# Nanobody mutations against a bacterial integron cassette protein

Target sequence: MKSSKPGEATSVSVENITPFGIWLYVKDKEYFLNYKDYPYFKDQTLNAIQNVQLLHGFHLYWPELDVDLEIDNLENPEKYPLKYNKQ

Starting nanobody: QVQLVESGGGLVQAGDSLTLSCAASGRSISDYDTGWFRQHPGKEREFVASIRRVRGSIYYADSVKGRFTISRDDVKNMVYLQMNSLKPEDTAVYYCAARSFGQGALTVGDVDYWGQGTQVTVSS

Folding the sequences together gives this model.
């Protein structure tokens, strides 16, 4: 158990999937990605949602969904206008 | 914040080729999905082509497949659109676009940054 540096489980994982969004764990921090702002994950299979990669230490990629996000986007959503809520 | 400036537009004859360039500044284009849209007179912007940052997947609108080629040069911080076999129907203002994150090909709704546009006019 426990790795002090990146292995798959300690660098990124989806820890919980709820009716309203998913809980993502990255580098000892947790992020909640609600389906309103991140509709990519709604009604997807468990395997597709859990299959996430951390690239270069800051870039998140879900290959089965062809979805990418950055940690900076999750921490600073105001710097990145909401894509699906644009009118 | 990335700024995008298109160039290379102009007036050409049907059948001609033209290369559009998009110079990015402020941030590296390696941080973005990038692409091209166009807007015909009196119409909404429509998708032309895009390149995913991750894995480099390329998408084209059906109307341009086989005639247009998108490419990027991360060292020069440039995005290109090579347009061959131009038709009068390709007449439009062409916009460079960038997206920080998303899914699949760029869409109008998920673009974060737009260029100012460059006019392409194809005479018959």
């Amino acid at each position: 158990m426990k790795s002090s540096k990146p292995g798959e489980a300690t660098s990124v994982s989806v820890e919980n999937i709820t009716p309203f969004g998913i809980w993502l764990y990255v580098k000892d921090k947790e992020y909640f990605l609600n389906y309103k702002d991140y509709p990519y994950f709604k009604d997807q299979t468990l395997n597709a949602i859990q299959n996430v990669q951390l690239l270069h230490g800051f870039h998140l990629y879900w290959p089965e969904l062809d979805v990418d996000l950055e940690i900076d986007n999750l921490e600073n959503p105001e710097k990145y206008p909401l894509k699906y809520n644009k009118q | 914040q990335v700024q995008l400036v298109e160039s290379g537009g102009g007036l050409v004859q049907a059948g001609d080729s033209l290369t559009l360039s998009c110079a990015a500044s402020g941030r590296s284009i390696s941080d973005y999905d990038t692409g091209w849209f166009r807007q015909h007179p009196g119409k909404e912007r429509e998708f032309v082509a895009s390149i995913r940052r991750v894995r480099g997947s390329i998408y084209y609108a059906d109307s341009v497949k086989g005639r247009f080629t998108i490419s990027r040069d991360d060292v020069k911080n440039m995005v290109y659109l090579q347009m061959n076999s131009l038709k009068p129907e390709d007449t439009a203002v062409y916009y460079c676009a960038a997206r920080s994150f998303g899914q699949g090909a760029l869409t109008v709704g998920d673009v974060d940054y737009w260029g100012q546009g460059t006019q392409v006019t194809v005479s018959s």

The site on the target combines strand residues (L55, F58, H59, Y61 and D66 to E70), helix residues (Y40, N73 and L82 to Y84) and loop residues such as Y38, L65 and Y80. It offers an acidic stretch, several nonpolar side chains and the basic K83, and the nanobody approaches it with CDR2 and CDR3.

All structures and effects here are computed predictions, untested by experiment. Each variant is compared with the parent sequence, the best design up to that point. Numbering is sequential along each chain and follows no antibody scheme.

## 1. Position 104

The predicted outcome of G to D at position 104 is a loss of binding. In CDR3, G104 forms a backbone hydrogen bond with the target's D66, whereas the variant has no reliable pose. A carboxylate may be unwelcome beside that acidic residue.

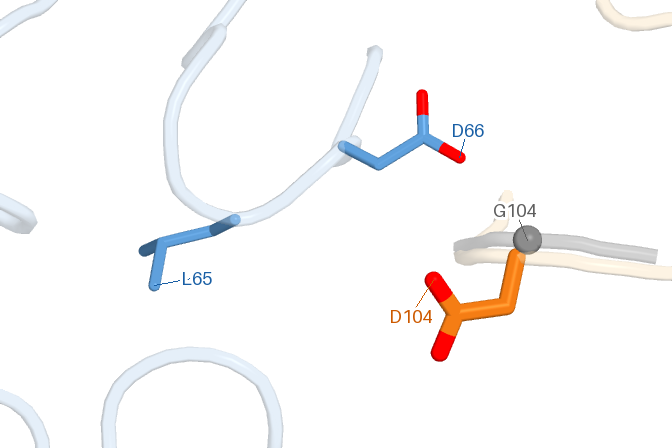
G to D at position 104 near target L65 and D66, with the old side chain gray, the new one orange and target residues blue. Throughout, dashed lines are the polar contacts of just the one model drawn; some don't hold up in repeat predictions, and the text doesn't count them.

## 2. Position 99

In the R to K variant at position 99, the modelled bond with the target is far weaker than in the parent. R99 of CDR3 only grazes the target's K83, yet lysine leaves the pose uncertain despite keeping the charge. Arginine may support the loop's shape.

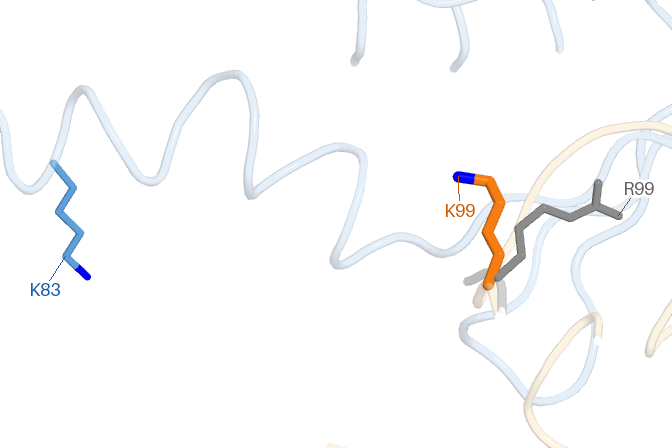
R to K at position 99, with target K83.

## 3. Position 58

With I to T at position 58, predicted recognition of the target is greatly improved, and this variant becomes the parent. Neither residue makes steady target contact, so the effect is probably indirect.

Elsewhere in CDR2, R52 now packs on the target's D68, and R55 gains packing on target L55 and a hydrogen bond to target Y61. The binder's V54 leaves target Y61 and D68, and its D33 no longer sits close to the like-charged D68.

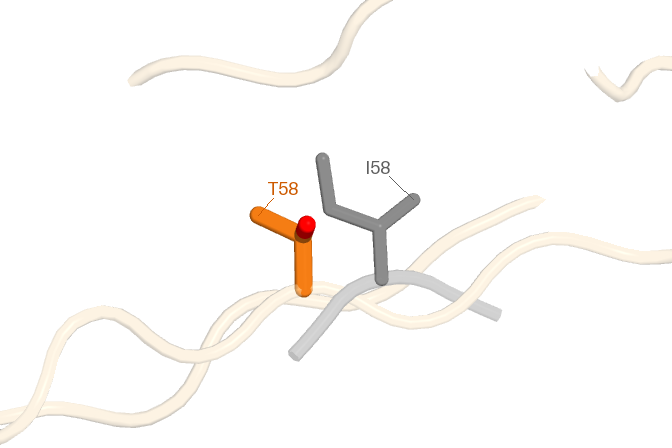
I to T at position 58, with no target residue close enough to draw.

## 4. Position 55

Against the target, R to K at position 55 is predicted to perform far worse than the parent. Arginine packs on the target's L55 and Y61, hydrogen-bonds to Y61 and forms salt bridges with D66 and D68. Lysine keeps only the Y61 packing, so positive charge alone does not appear to reproduce these contacts.

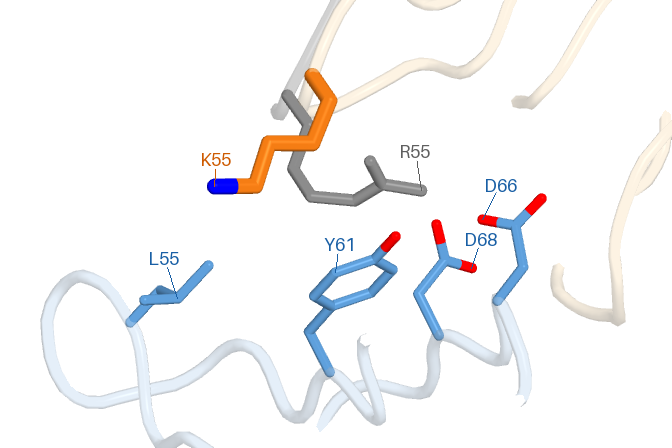
R to K at position 55, with target L55, Y61, D66 and D68.

## 5. Position 109

With G to Y at position 109, expected binding is about the same as for the parent, which is kept. This CDR3 glycine brushes the target's K83 and K86, and tyrosine brushes only K83. The ring seems to find little to pack against.

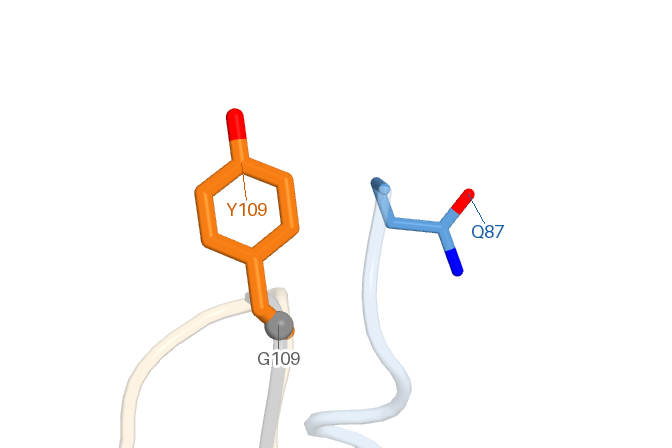
G to Y at position 109, with target Q87.

## 6. Position 109

The computed outcome of G to D at position 109 is a gain in binding, making this the new parent. Aspartate replaces glycine's glancing contacts with no steady ones. However, the binder's F101 gains packing on target Y84, and its D112 moves from target P81 onto L82 and K83. The charge may help settle CDR3 near the target's lysines.

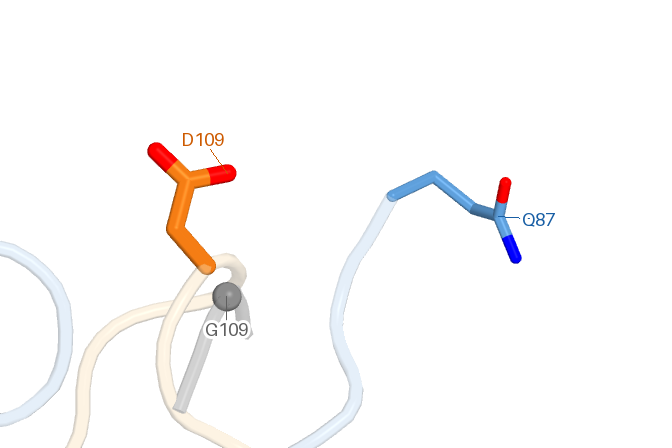
G to D at position 109, with target Q87.

## 7. Position 55

In the R to E variant at position 55, the predicted bond with the target is weaker than in the parent. Of arginine's contacts, only packing on target Y61 survives. The binder's R53 gains a salt bridge to target D68, but glutamate probably suits these acidic surroundings poorly.

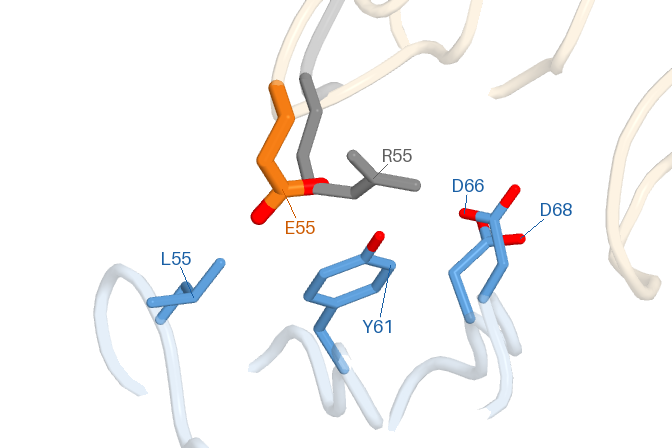
R to E at position 55, with target L55, Y61, D66 and D68.

## 8. Position 101

With F to Y at position 101, modelled recognition is far poorer than the parent's. F101 of CDR3 nestles among the target's Y38, L69, N73, K83 and Y84. Tyrosine trades Y84 for Y40, and the binder's D112 and Y113 lose target L82. The added hydroxyl may disturb a close fit.

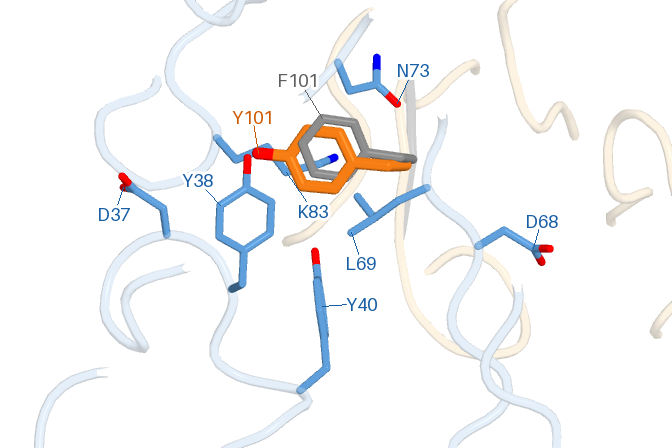
F to Y at position 101, with target residues including Y38, Y40, L69, N73 and K83.

## 9. Position 110

The D to R variant at position 110 is predicted to perform far worse than the parent. D110 of CDR3 hydrogen-bonds through its backbone to the target's K83, which arginine hardly reaches. The pose shifts, and the binder's F101 also loses its hydrogen bond to K83. Added bulk or reversed charge could be responsible.

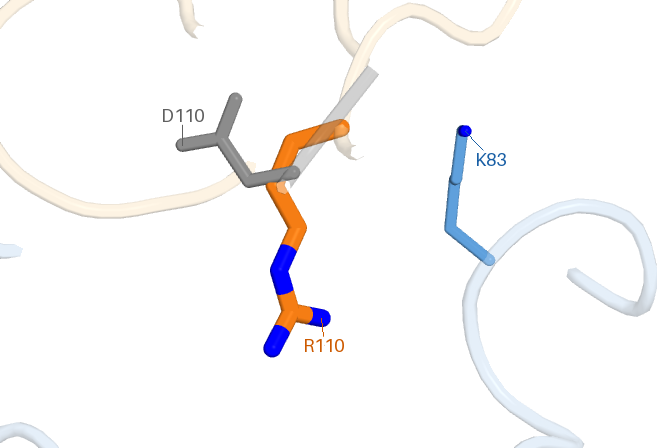
D to R at position 110, with target K83.

## 10. Position 101

With F to H at position 101, computed binding is much weaker than for the parent. Histidine gains packing and a hydrogen bond with target Y40 but loses N73 and Y84, while the binder's D112 and Y113 lose their packing around target L82. A smaller, polar ring appears to suit this pocket less well.

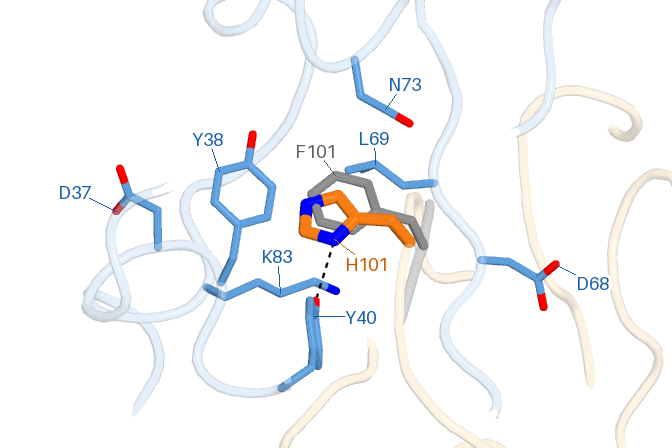
F to H at position 101, with target residues including Y38, Y40, L69, N73 and K83.

## 11. Position 110

The predicted outcome of D to E at position 110 is a large loss of binding. Where aspartate's backbone bonds to target K83, glutamate yields no dependable pose. Since the charge is unchanged, side-chain length probably matters.

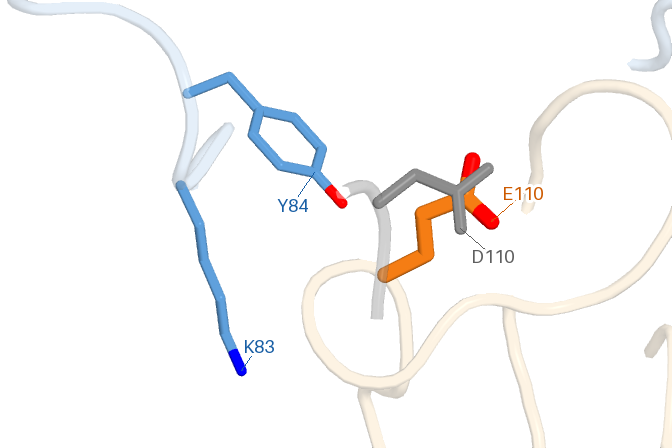
D to E at position 110, with target K83 and Y84.

## 12. Position 112

In the D to W variant at position 112, the modelled bond is far weaker than in the parent. D112 of CDR3 packs on the target's L82 and K83 and forms a salt bridge with K83. In a shifted pose, tryptophan lies against target Y80 and P81 and hydrogen-bonds to the P81 backbone, apparently a poor exchange for the charge pair.

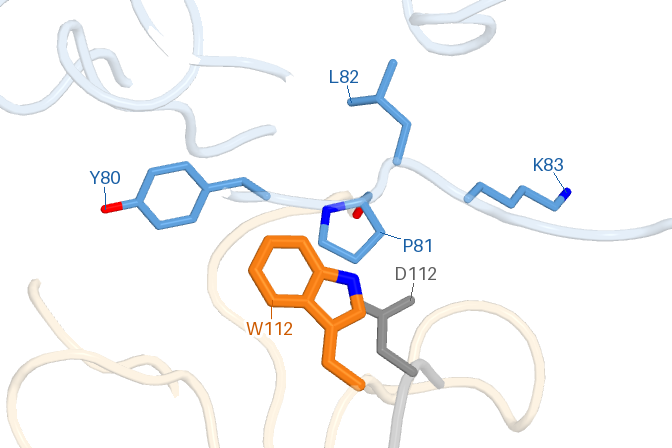
D to W at position 112, with target Y80, P81, L82 and K83.

## 13. Position 101

With F to V at position 101, predicted recognition is much poorer than the parent's. Valine keeps target L69 and N73 and gains Y80, but loses Y38, Y84 and all contact with K83. The pose shifts and CDR2 contacts rearrange, suggesting that valine is too small to anchor the loop.

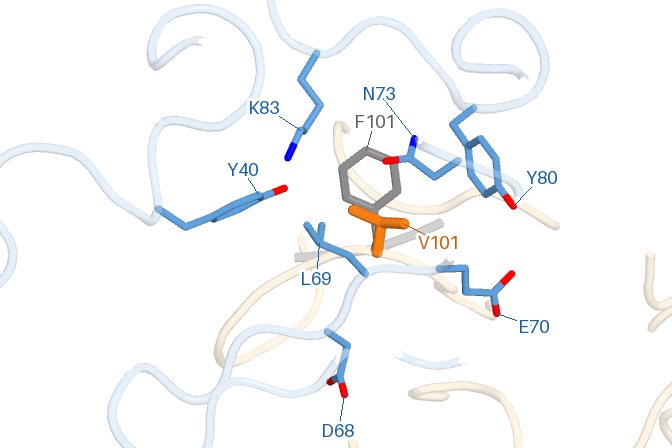
F to V at position 101, with target residues including L69, N73, Y80 and K83.

## 14. Position 52

The R to S variant at position 52 is expected to perform far worse than the parent. R52 of CDR2 forms salt bridges with the target's D66 and D68 and hydrogen-bonds to the D66 backbone. Serine gives no trustworthy pose, plausibly because it lacks both reach and charge.

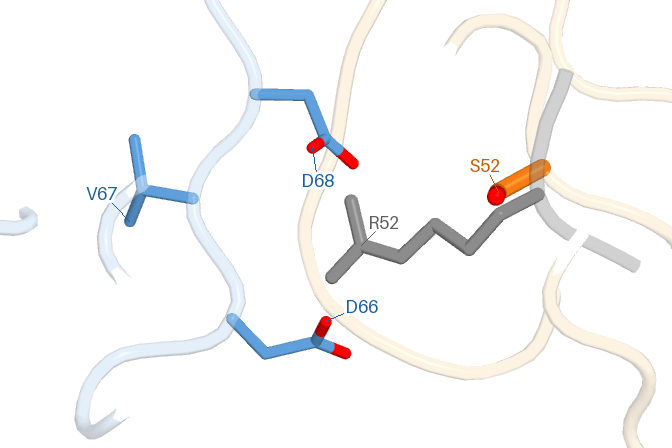
R to S at position 52, with target D66, V67 and D68.

## 15. Position 102

With G to R at position 102, predicted binding is far weaker than for the parent. G102 of CDR3 pairs backbone to backbone with the target's D68, while the variant cannot be placed with confidence. Despite the acid nearby, there may be no room for arginine.

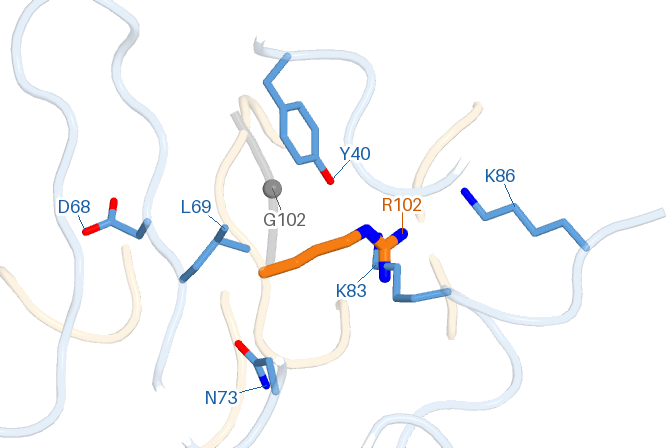
G to R at position 102, laid onto the parent's pose, with target residues including Y40, D68, L69 and K83.

## 16. Position 100

The modelled outcome of S to Y at position 100 is a loss of binding. S100 of CDR3 rests on the target's Y80 and K83, and tyrosine swaps K83 for P81. The binder's F101 loses target Y84, and its D112 loses packing on L82 and K83, so the ring may displace its neighbours.

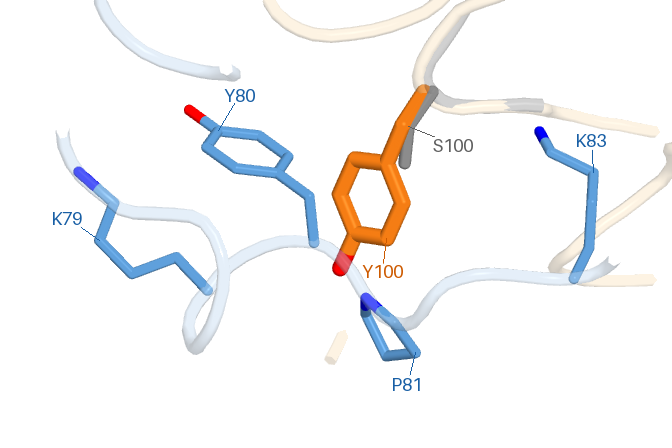
S to Y at position 100, with target K79, Y80, P81 and K83.

## 17. Position 100

In the S to D variant at position 100, the predicted bond is stronger than in the parent, and the mutation is carried forward. Aspartate keeps serine's packing on target Y80 and K83, although the binder's G102 loses its backbone bond to target D68. Attraction to K83 is a plausible reason, though no salt bridge appears.

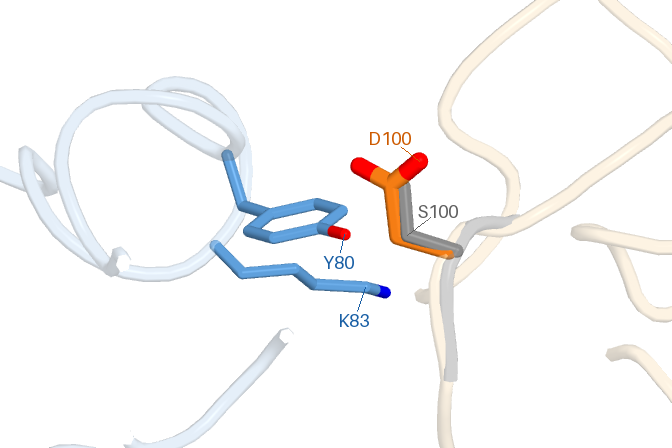
S to D at position 100, with target Y80 and K83.

## 18. Position 55

With R to V at position 55, computed recognition is about equal to that of the parent, which is kept. Valine retains only the packing on target Y61, while the binder's R53 gains packing and a salt bridge with target D68. That may compensate, but glutamate at 55 also allows this bridge, and the parent has changed since then. The contacts do not fully explain valine's tolerance.

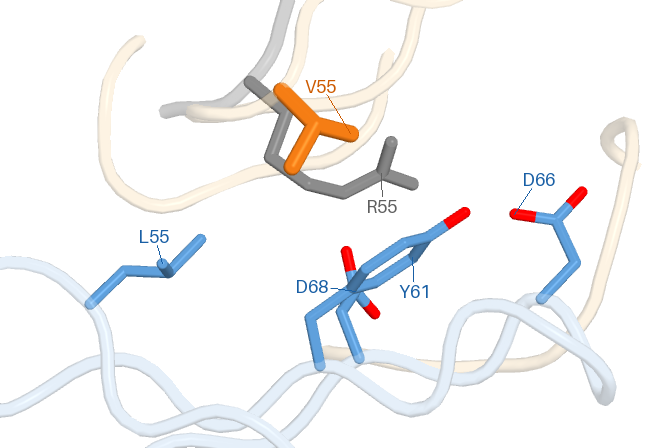
R to V at position 55, with target L55, Y61, D66 and D68.

## The best design

The best design combines I to T at position 58, G to D at position 109 and S to D at position 100. It has a confidently modelled interface and is predicted to bind far better than the starting nanobody.

Final sequence: QVQLVESGGGLVQAGDSLTLSCAASGRSISDYDTGWFRQHPGKEREFVASIRRVRGSTYYADSVKGRFTISRDDVKNMVYLQMNSLKPEDTAVYYCAARDFGQGALTVDDVDYWGQGTQVTVSS

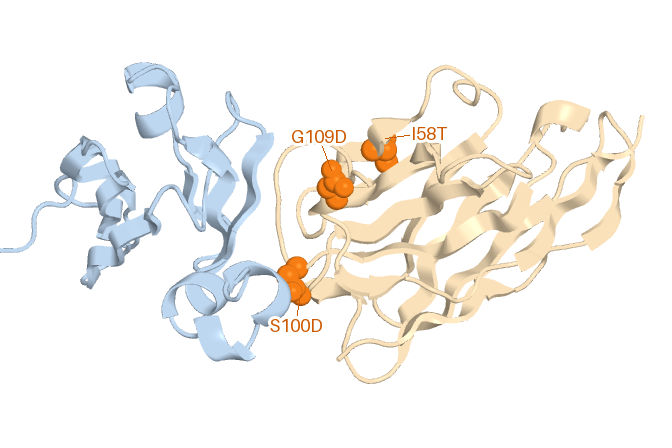
The final complex, with the target pale blue, the binder pale orange and side chains that differ from the start as orange spheres.

## What the target wants

The predictions favor a binder that meets two oppositely charged patches and fills a pocket between them. The target's D66 and D68 call for arginine at binder position 52. Position 55 does well with arginine and tolerates valine, but lysine and glutamate are disfavored. The pocket around target Y38, L69 and Y84 prefers phenylalanine at binder position 101 over tyrosine, histidine or valine.

On the target's K83 side, the models favor short acidic side chains, with aspartate at binder positions 100, 109, 110 and 112. Bulky replacements at 100, 110 and 112 are best avoided, as is even glutamate at 110. Glycine is preferred to the charged residues tried at 102 and 104, beside the target's acidic strand. Finally, the binder's T58 and R99 are favored despite little or no direct contact, probably because they support the loops that carry the interface.